# A nanobody against the RRM domain of hnRNP R

The target is an RRM domain of human heterogeneous nuclear ribonucleoprotein R.

Target sequence: NRLFVGSIPKNKTKENILEEFSKVTEGLVDVILYHQPDDKKKNRGFCFLEYEDHKSAAQARRRLMSGKVKVWGNVVTVEWADP

Starting nanobody, numbered sequentially along the chain: EVQLVESGGGVVQPGRSLRLSCAASGFTFSSYMMHWVRQAPGKGLEWIGNIFFASFREYNPSLKSLVTISRDDSTNTLYLQMNSLRAEDTAIYYCAREDLKNPYGIHIDYWGKGTLVTVSS

Folding the sequences together gives this model.
């Protein structure tokens, strides 16, 4: 029930990402975010989105891949991720 | 047993191109972020770049115009394409696997043994 999302602006926090993706998808329960070792305030340009079930993740993936949903002005890249 | 085996190194003339391969086994290759790193004689390690999933790639800014990283998950192979090679590109080239368990650090848990590239006229 996890999606890989690329093209995340490096200044965005876990809270920023959770808030924005909750606006455009349903069932989002957590964001897994990795940080640059030399600047912990910056992320590494990608994250994982955890959804409450597979149905919610599949619906979110289709919506994000449609090209009609933009996050921070951009269409993000999305792939299935195994837990 | 996790194994990373680099190949494709050798002696090349300046200005030429070379593609290195890294054959991976013993793990689910498609699920891991992979890196290329090199070490020139008498120098420390220099990060070249990484690749994660189909779409995520980052490169050392000083090398970005000269290198391309790709992967083929069906053959468990990581590639490094290098162009316009110069004498300063002489190094041992390593592929490396990153363990993403630490969200605040980069941890390489397996390294290949390296392949030597010598750029010489």
């Amino acid at each position: 029930n996890r999606l890989f999302v690329g093209s995340i602006p490096k200044n965005k926090t876990k809270e920023n990402i959770l808030e924005e993706f909750s606006k455009v998808t349903e069932g989002l329960v957590d964001v897994i975010l990795y940080h640059q070792p030399d600047d912990k305030k910056k992320n590494r340009g990608f994250c994982f989105l955890e959804y409450e079930d597979h149905k919610s993740a599949a619906q979110a993936r289709r919506r994000l891949m449609s090209g009609k949903v933009k996050v921070w002005g951009n269409v993000v890249t999305v792939e299935w991720a195994d837990p | 047993e996790v194994q990373l085996v680099e190949s494709g190194g050798g002696v090349v003339q300046p200005g030429r191109s070379l593609r290195l391969s890294c054959a991976a086994s013993g793990f689910t290759f498609s699920s891991y972020m992979m890196h290329w790193v090199r070490q020139a004689p008498g120098k420390g390690l220099e990060w070249i770049g990484n690749i994660f999933f189909a779409s995520f790639r980052e490169y050392n800014p000083s090398l970005k115009s000269l290198v391309t990283i790709s992967r083929d998950d069906s053959t468990n192979t990581l590639y490094l394409q290098m162009n316009s090679l110069r004498a300063e590109d002489t190094a041992i080239y390593y592929c490396a696997r990153e363990d993403l368990k630490n969200p605040y650090g980069i941890h390489i848990d397996y390294w290949g043994k390296g392949t030597l590239v010598t750029v010489s006229s």

The structures and binding effects described here are model predictions, and experiments might show something different.

## Position 33 in CDR1

Bearing the Met33 to Asp mutation, the binder is predicted to bind far less strongly than the starting design, which remains the reference, the best design so far. The methionine rests against target Phe46, whereas the mutant cannot be placed reliably on the target. A short, charged side chain is probably a poor partner for that aromatic ring.

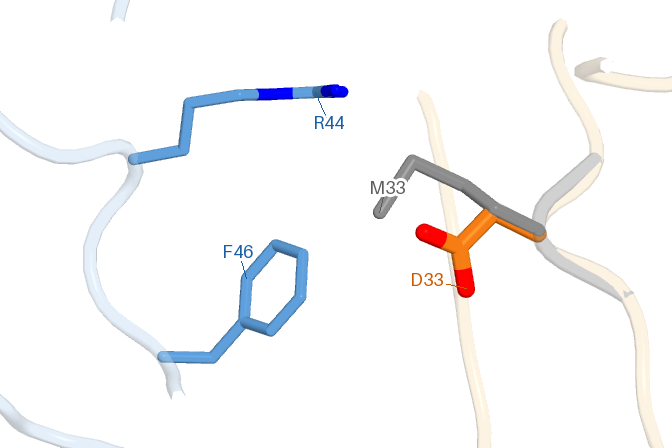
Met33 to Asp, overlaid on the earlier pose, with the old side chain gray, the new one orange, and target Arg44 and Phe46 blue. The close-ups each come from a single predicted structure, whose polar contacts are dashed; the text follows the consensus of the predictions, so the two can differ.

## Positions 52 and 53 in CDR2

In the presence of Phe53 to Tyr, predicted binding appears enhanced, and this mutant becomes the reference. Either ring lies against target Phe4, Phe48, Glu79 and Ala81. Elsewhere, binder Ser31 now packs against target Asp82, and binder Met33 against target Arg44. Tyrosine may suit a site that is partly aromatic and partly polar, although its own contacts do not explain the gain.

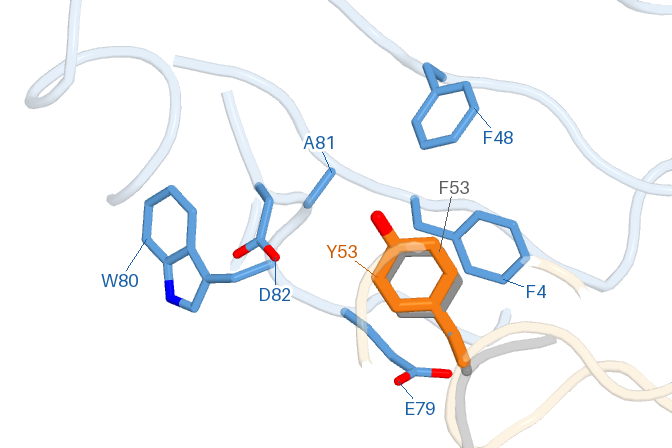
Phe53 to Tyr among target Phe4, Phe48, Glu79 and Ala81.

Under Tyr53 to Val, the computed affinity moves sharply downward. Of the tyrosine's partners, valine reaches only target Phe4. Binder Phe52 also loses target Phe46, and the backbone of binder Ala54 loses its hydrogen bond to target Glu79. Valine seems too short to span the site and keep its neighbours seated.

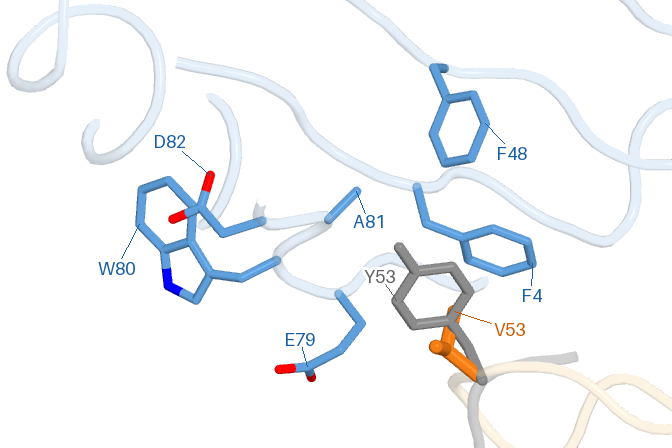
Tyr53 to Val, with target Phe4, Phe48, Glu79 and Ala81.

Predicted affinity following Phe52 to Ile turns out lower. The binder's ring meets a cluster formed by target Phe4, Phe46 and Phe48, while isoleucine retains only Phe4. The hydrogen bond from binder Ala54 to target Glu79 again disappears. Hydrophobicity alone apparently cannot replace a broad, flat ring here.

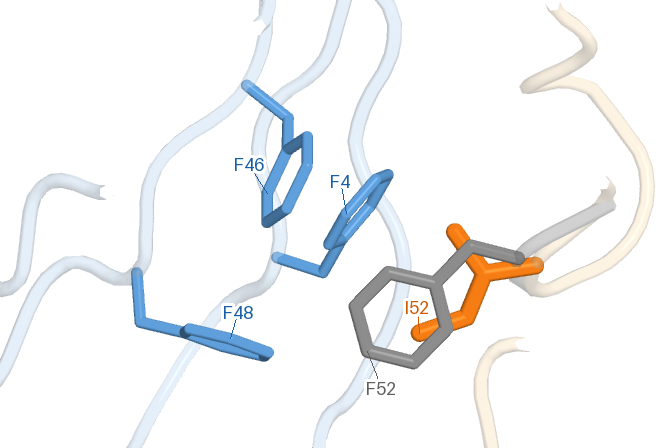
Phe52 to Ile beside target Phe4, Phe46 and Phe48.

Bearing both Phe52 to Leu and Tyr53 to Phe, the binder is expected to bind far less strongly. Leucine keeps target Phe4 and Phe46 but misses Phe48. Position 53 retains its partners, while binder Ser31 loses its hold on target Asp82. Undoing the earlier tyrosine gain presumably accounts for part of the decline, and removing the ring at 52 may add to it.

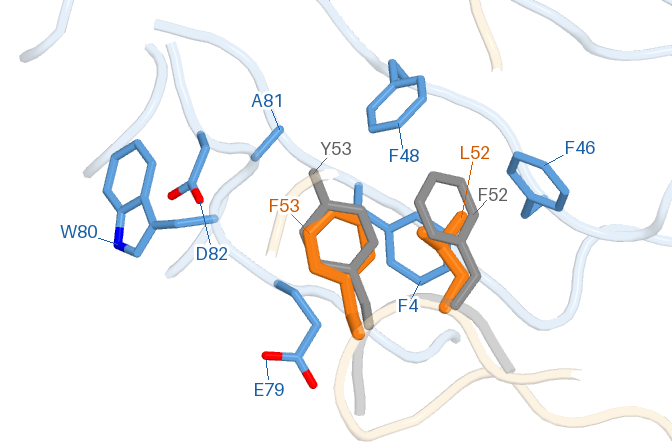
Phe52 to Leu and Tyr53 to Phe, with target Phe4, Phe46, Phe48 and Glu79 through Asp82.

## Around target Arg44 and Lys10

In the presence of Glu98 to Trp and Ile106 to Phe, both in CDR3, modelled binding appears greatly diminished. The glutamate forms a salt bridge with target Arg44, whereas tryptophan only grazes that arginine and target Tyr34. Binder position 106 keeps target Pro37 but also loses Arg44. A new salt bridge from binder Glu58 to the arginine apparently cannot compensate, though the cost of each mutation is unresolved.

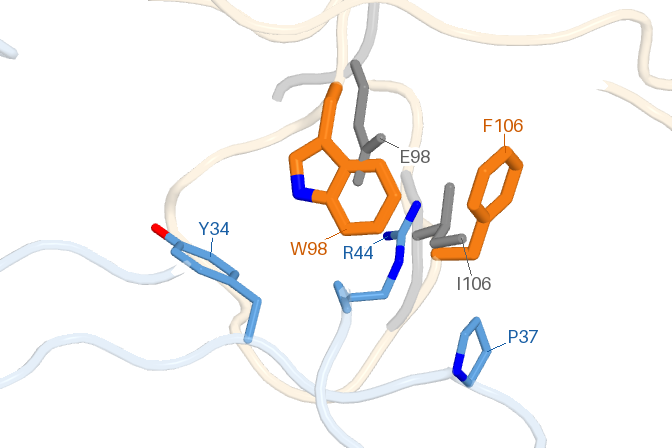
Glu98 to Trp and Ile106 to Phe near target Tyr34, Pro37 and Arg44.

Under Glu58 to Trp, in CDR2, the predicted affinity drops steeply. The tryptophan still touches target Lys10, but the glutamate's salt bridge to that lysine is gone. With no other contact changing, the likely lesson is that charge pairing is worth more here than added bulk.

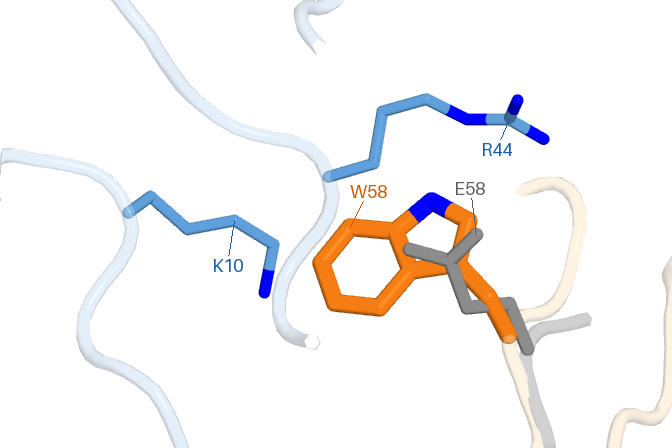
Glu58 to Trp, with target Lys10 and Arg44.

Computed affinity following Phe56 to Thr and Glu98 to Leu turns out much lower. In the reference, binder Phe56 covers target Phe4, Arg44, Gly45 and Phe46, and binder Glu98 pairs with the same arginine. The mutant has no dependable binding pose. Because a ring and a charge vanish together, neither can be blamed alone.

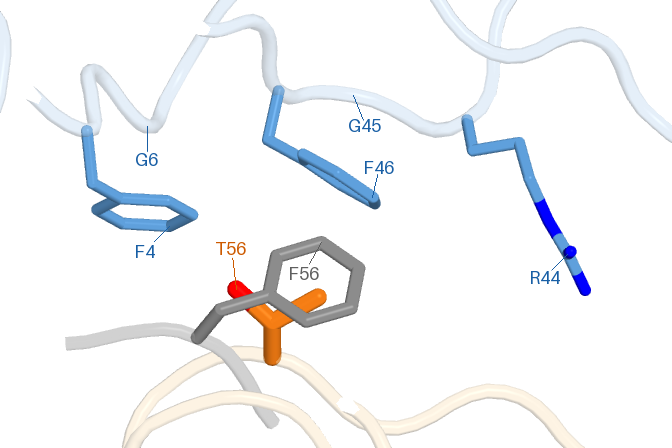
Phe56 to Thr, with target Phe4, Gly6, Arg44, Gly45 and Phe46.

## The CDR3 loop and position 56 in CDR2

Bearing Pro103 to Ser, the binder is predicted to bind with about the same strength, and the reference stands. The proline's main chain forms a hydrogen bond with that of target His35, while serine only brushes target His35 and Pro37. Binder Leu100 gains contact with target Phe46, which may offset the lost bond.

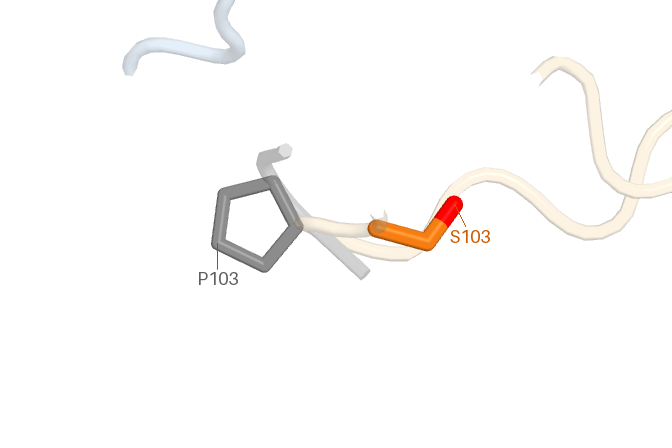
Pro103 to Ser, with the earlier binder overlaid on the new pose.

In the presence of Phe56 to Leu, predicted binding appears diminished. Leucine preserves the contacts with target Phe4 and Phe46 but gives up Arg44 and Gly45. A flat ring can lie along an arginine side chain and the exposed backbone of a glycine, and the smaller, branched leucine probably cannot cover as much of this target loop.

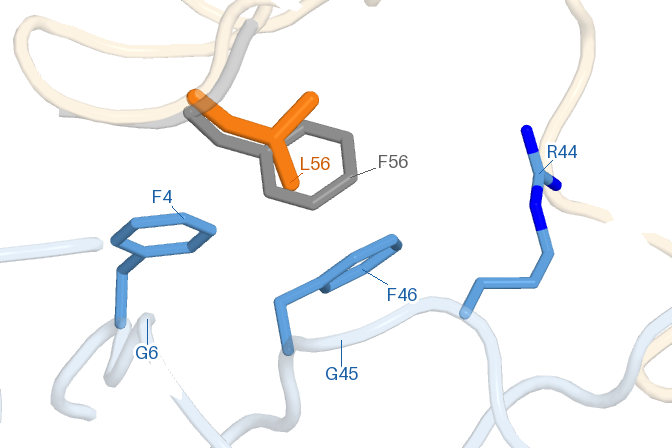
Phe56 to Leu beside target Phe4, Arg44, Gly45 and Phe46.

Under Glu98 to Trp together with Leu100 to Val, the modelled affinity moves far downward. The reference uses Glu98 for its salt bridge to target Arg44, and Leu100 for packing and a backbone hydrogen bond to target Tyr34. The mutant yields no trustworthy pose. Every mutant lacking Glu98 fares badly, which suggests that the charge matters, but each also carries another mutation.

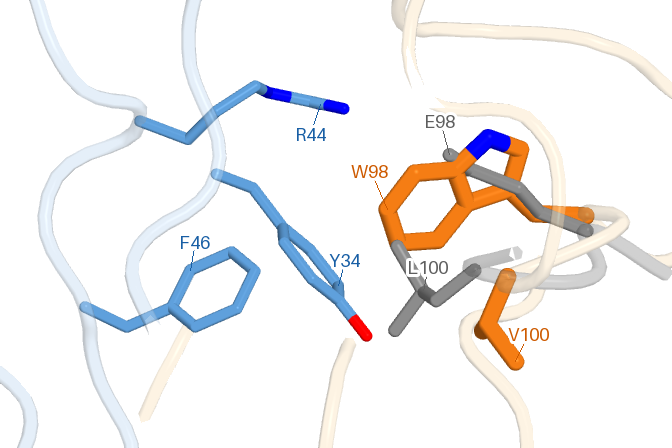
Glu98 to Trp and Leu100 to Val, with target Tyr34, Arg44 and Phe46.

Expected affinity following Ile106 to Tyr turns out lower. Both side chains lie against target Pro37 and Arg44, so the local contacts do not explain the result. Farther away, binder Leu100 gains target Phe46, but binder Ser31 and Met33 lose target Asp82 and Arg44, respectively. The larger side chain may shift how the nanobody sits.

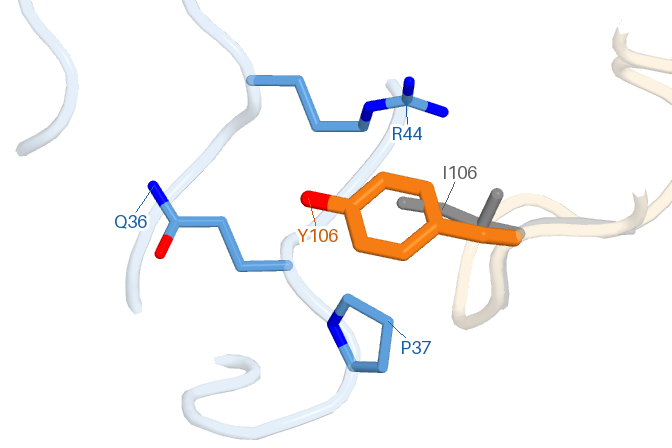
Ile106 to Tyr beside target Gln36, Pro37 and Arg44.

Bearing Phe56 to Val and Tyr104 to Thr, the binder is computed to bind much less strongly. Valine, like leucine, keeps only target Phe4 and Phe46. The tyrosine rests on target His35 and Lys40, whereas threonine finds no lasting partner. Binder Ser55 also loses its hydrogen bonds to target Glu79. Shrinking both rings plausibly loosens both loops, in unknown proportion.

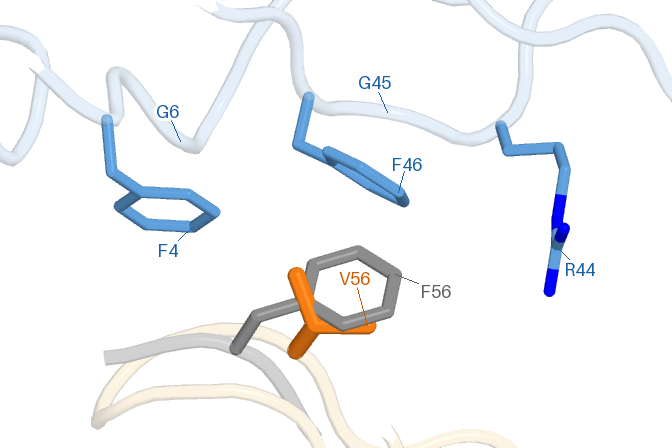
Phe56 to Val, with target Phe4, Arg44, Gly45 and Phe46.

## The target's C-terminal segment and neighbouring aromatic face

In the presence of Ser30 to Tyr and Ala54 to His, predicted binding appears enhanced, and both mutations join Tyr53 in the reference. The serine scarcely reaches target Asp82, while tyrosine lies against both Asp82 and Pro83. Histidine keeps the alanine's backbone hydrogen bond to target Glu79 and adds side-chain hydrogen bonding and packing with that residue.

Binder Tyr53 now forms a hydrogen bond to the backbone of target Ala81, and binder Phe56 reaches target Gly6, although binder Ser31 lets go of target Asp82. The larger polar rings seem to extend the interface along this segment, but their separate contributions are unknown.

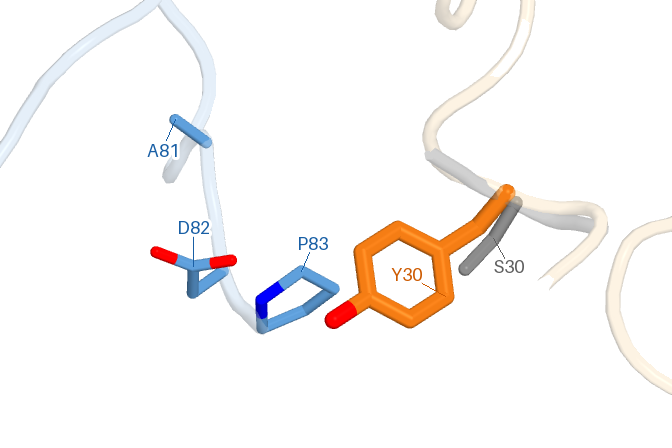
Ser30 to Tyr beside target Ala81, Asp82 and Pro83.

Under Phe52 to Val and Ser55 to Asn, the computed affinity falls far below that of the new reference. Valine touches only Phe4 of the target's aromatic cluster. Asparagine merely skims target Glu79, to which the serine is hydrogen-bonded through both backbone and side chain. Binder Met33 and Phe56 also lose target Arg44. Together these losses appear to outweigh a new hydrogen bond from binder Tyr30 to target Glu79.

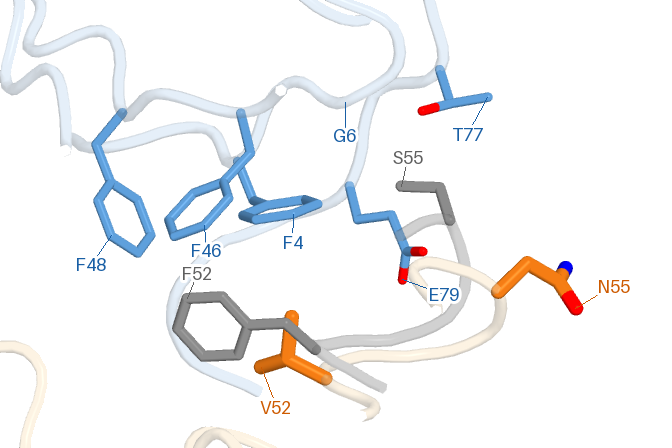
Phe52 to Val and Ser55 to Asn, with target Phe4, Phe46, Phe48, Thr77 and Glu79.

Predicted affinity following Tyr53 to Met and His54 to Ser turns out much lower. Methionine reaches the same target residues as tyrosine but has no hydroxyl to offer the Ala81 backbone. Serine preserves the hydrogen bonds to target Glu79 without the histidine's packing, and binder Phe56 slips off target Gly6 and Arg44. Ring shape may matter at either mutated position, even when most partners are retained.

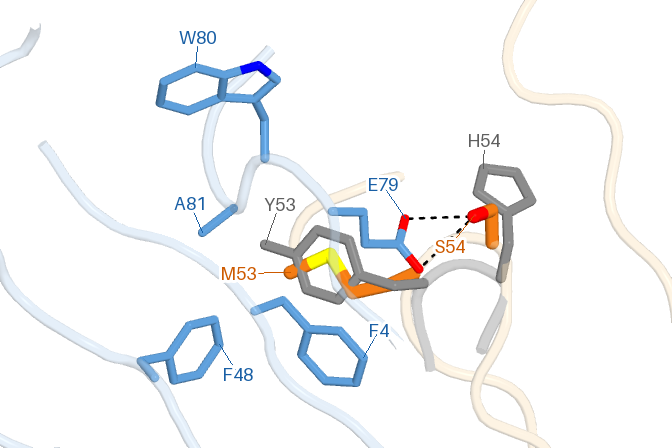
Tyr53 to Met and His54 to Ser among target Phe4, Phe48, Glu79, Trp80 and Ala81.

Bearing Phe56 to Ile and Tyr104 to Phe, the binder is predicted to bind far less strongly. Isoleucine retains only target Phe46, and the new phenylalanine loses target His35 and hardly meets Lys40. Binder Ser55 trades its hydrogen bonds to target Glu79 for bonding to target Thr77. The result fits a preference for a ring at 56, though the missing hydroxyl at 104 may also contribute.

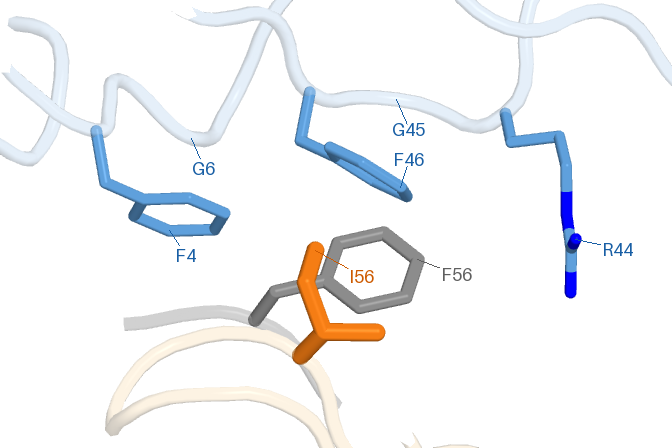
Phe56 to Ile, with target Phe4, Gly6, Arg44, Gly45 and Phe46.

## The interface as a whole

The best design combines Ser30 to Tyr, Phe53 to Tyr and Ala54 to His. It is predicted to bind far better than the starting nanobody, with a confidently modelled interface.

Final sequence: EVQLVESGGGVVQPGRSLRLSCAASGFTFYSYMMHWVRQAPGKGLEWIGNIFYHSFREYNPSLKSLVTISRDDSTNTLYLQMNSLRAEDTAIYYCAREDLKNPYGIHIDYWGKGTLVTVSS

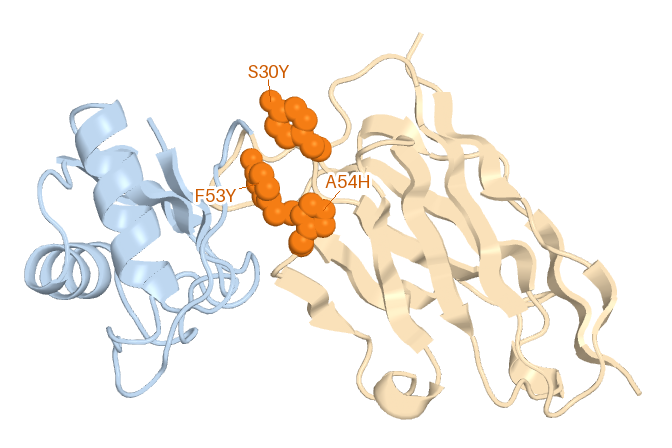
The final complex, with the target pale blue, the binder pale orange and the side chains that differ from the start as orange spheres.

The predictions favor an aromatic CDR2 over target Phe4, Phe46 and Phe48, with phenylalanine at binder positions 52 and 56, tyrosine at 53 and the nonpolar Met33 of CDR1 alongside. Around this core they favor matched polar groups: binder His54 and Ser55 bonding to target Glu79, binder Glu58 paired with target Lys10, and probably binder Glu98 paired with target Arg44. At the edges, binder Tyr30 covers target Asp82 and Pro83, while binder Leu100, Tyr104 and Ile106 follow the target from Tyr34 to Arg44. The evidence for positions 30, 54, 55, 98, 100 and 104 comes only from paired mutations.

Binder position 103 tolerates serine. The changes to avoid, by these predictions, are aliphatic replacements for the central rings, aspartate at 33, tyrosine at 106, and hydrophobic residues in place of the salt-bridging glutamates.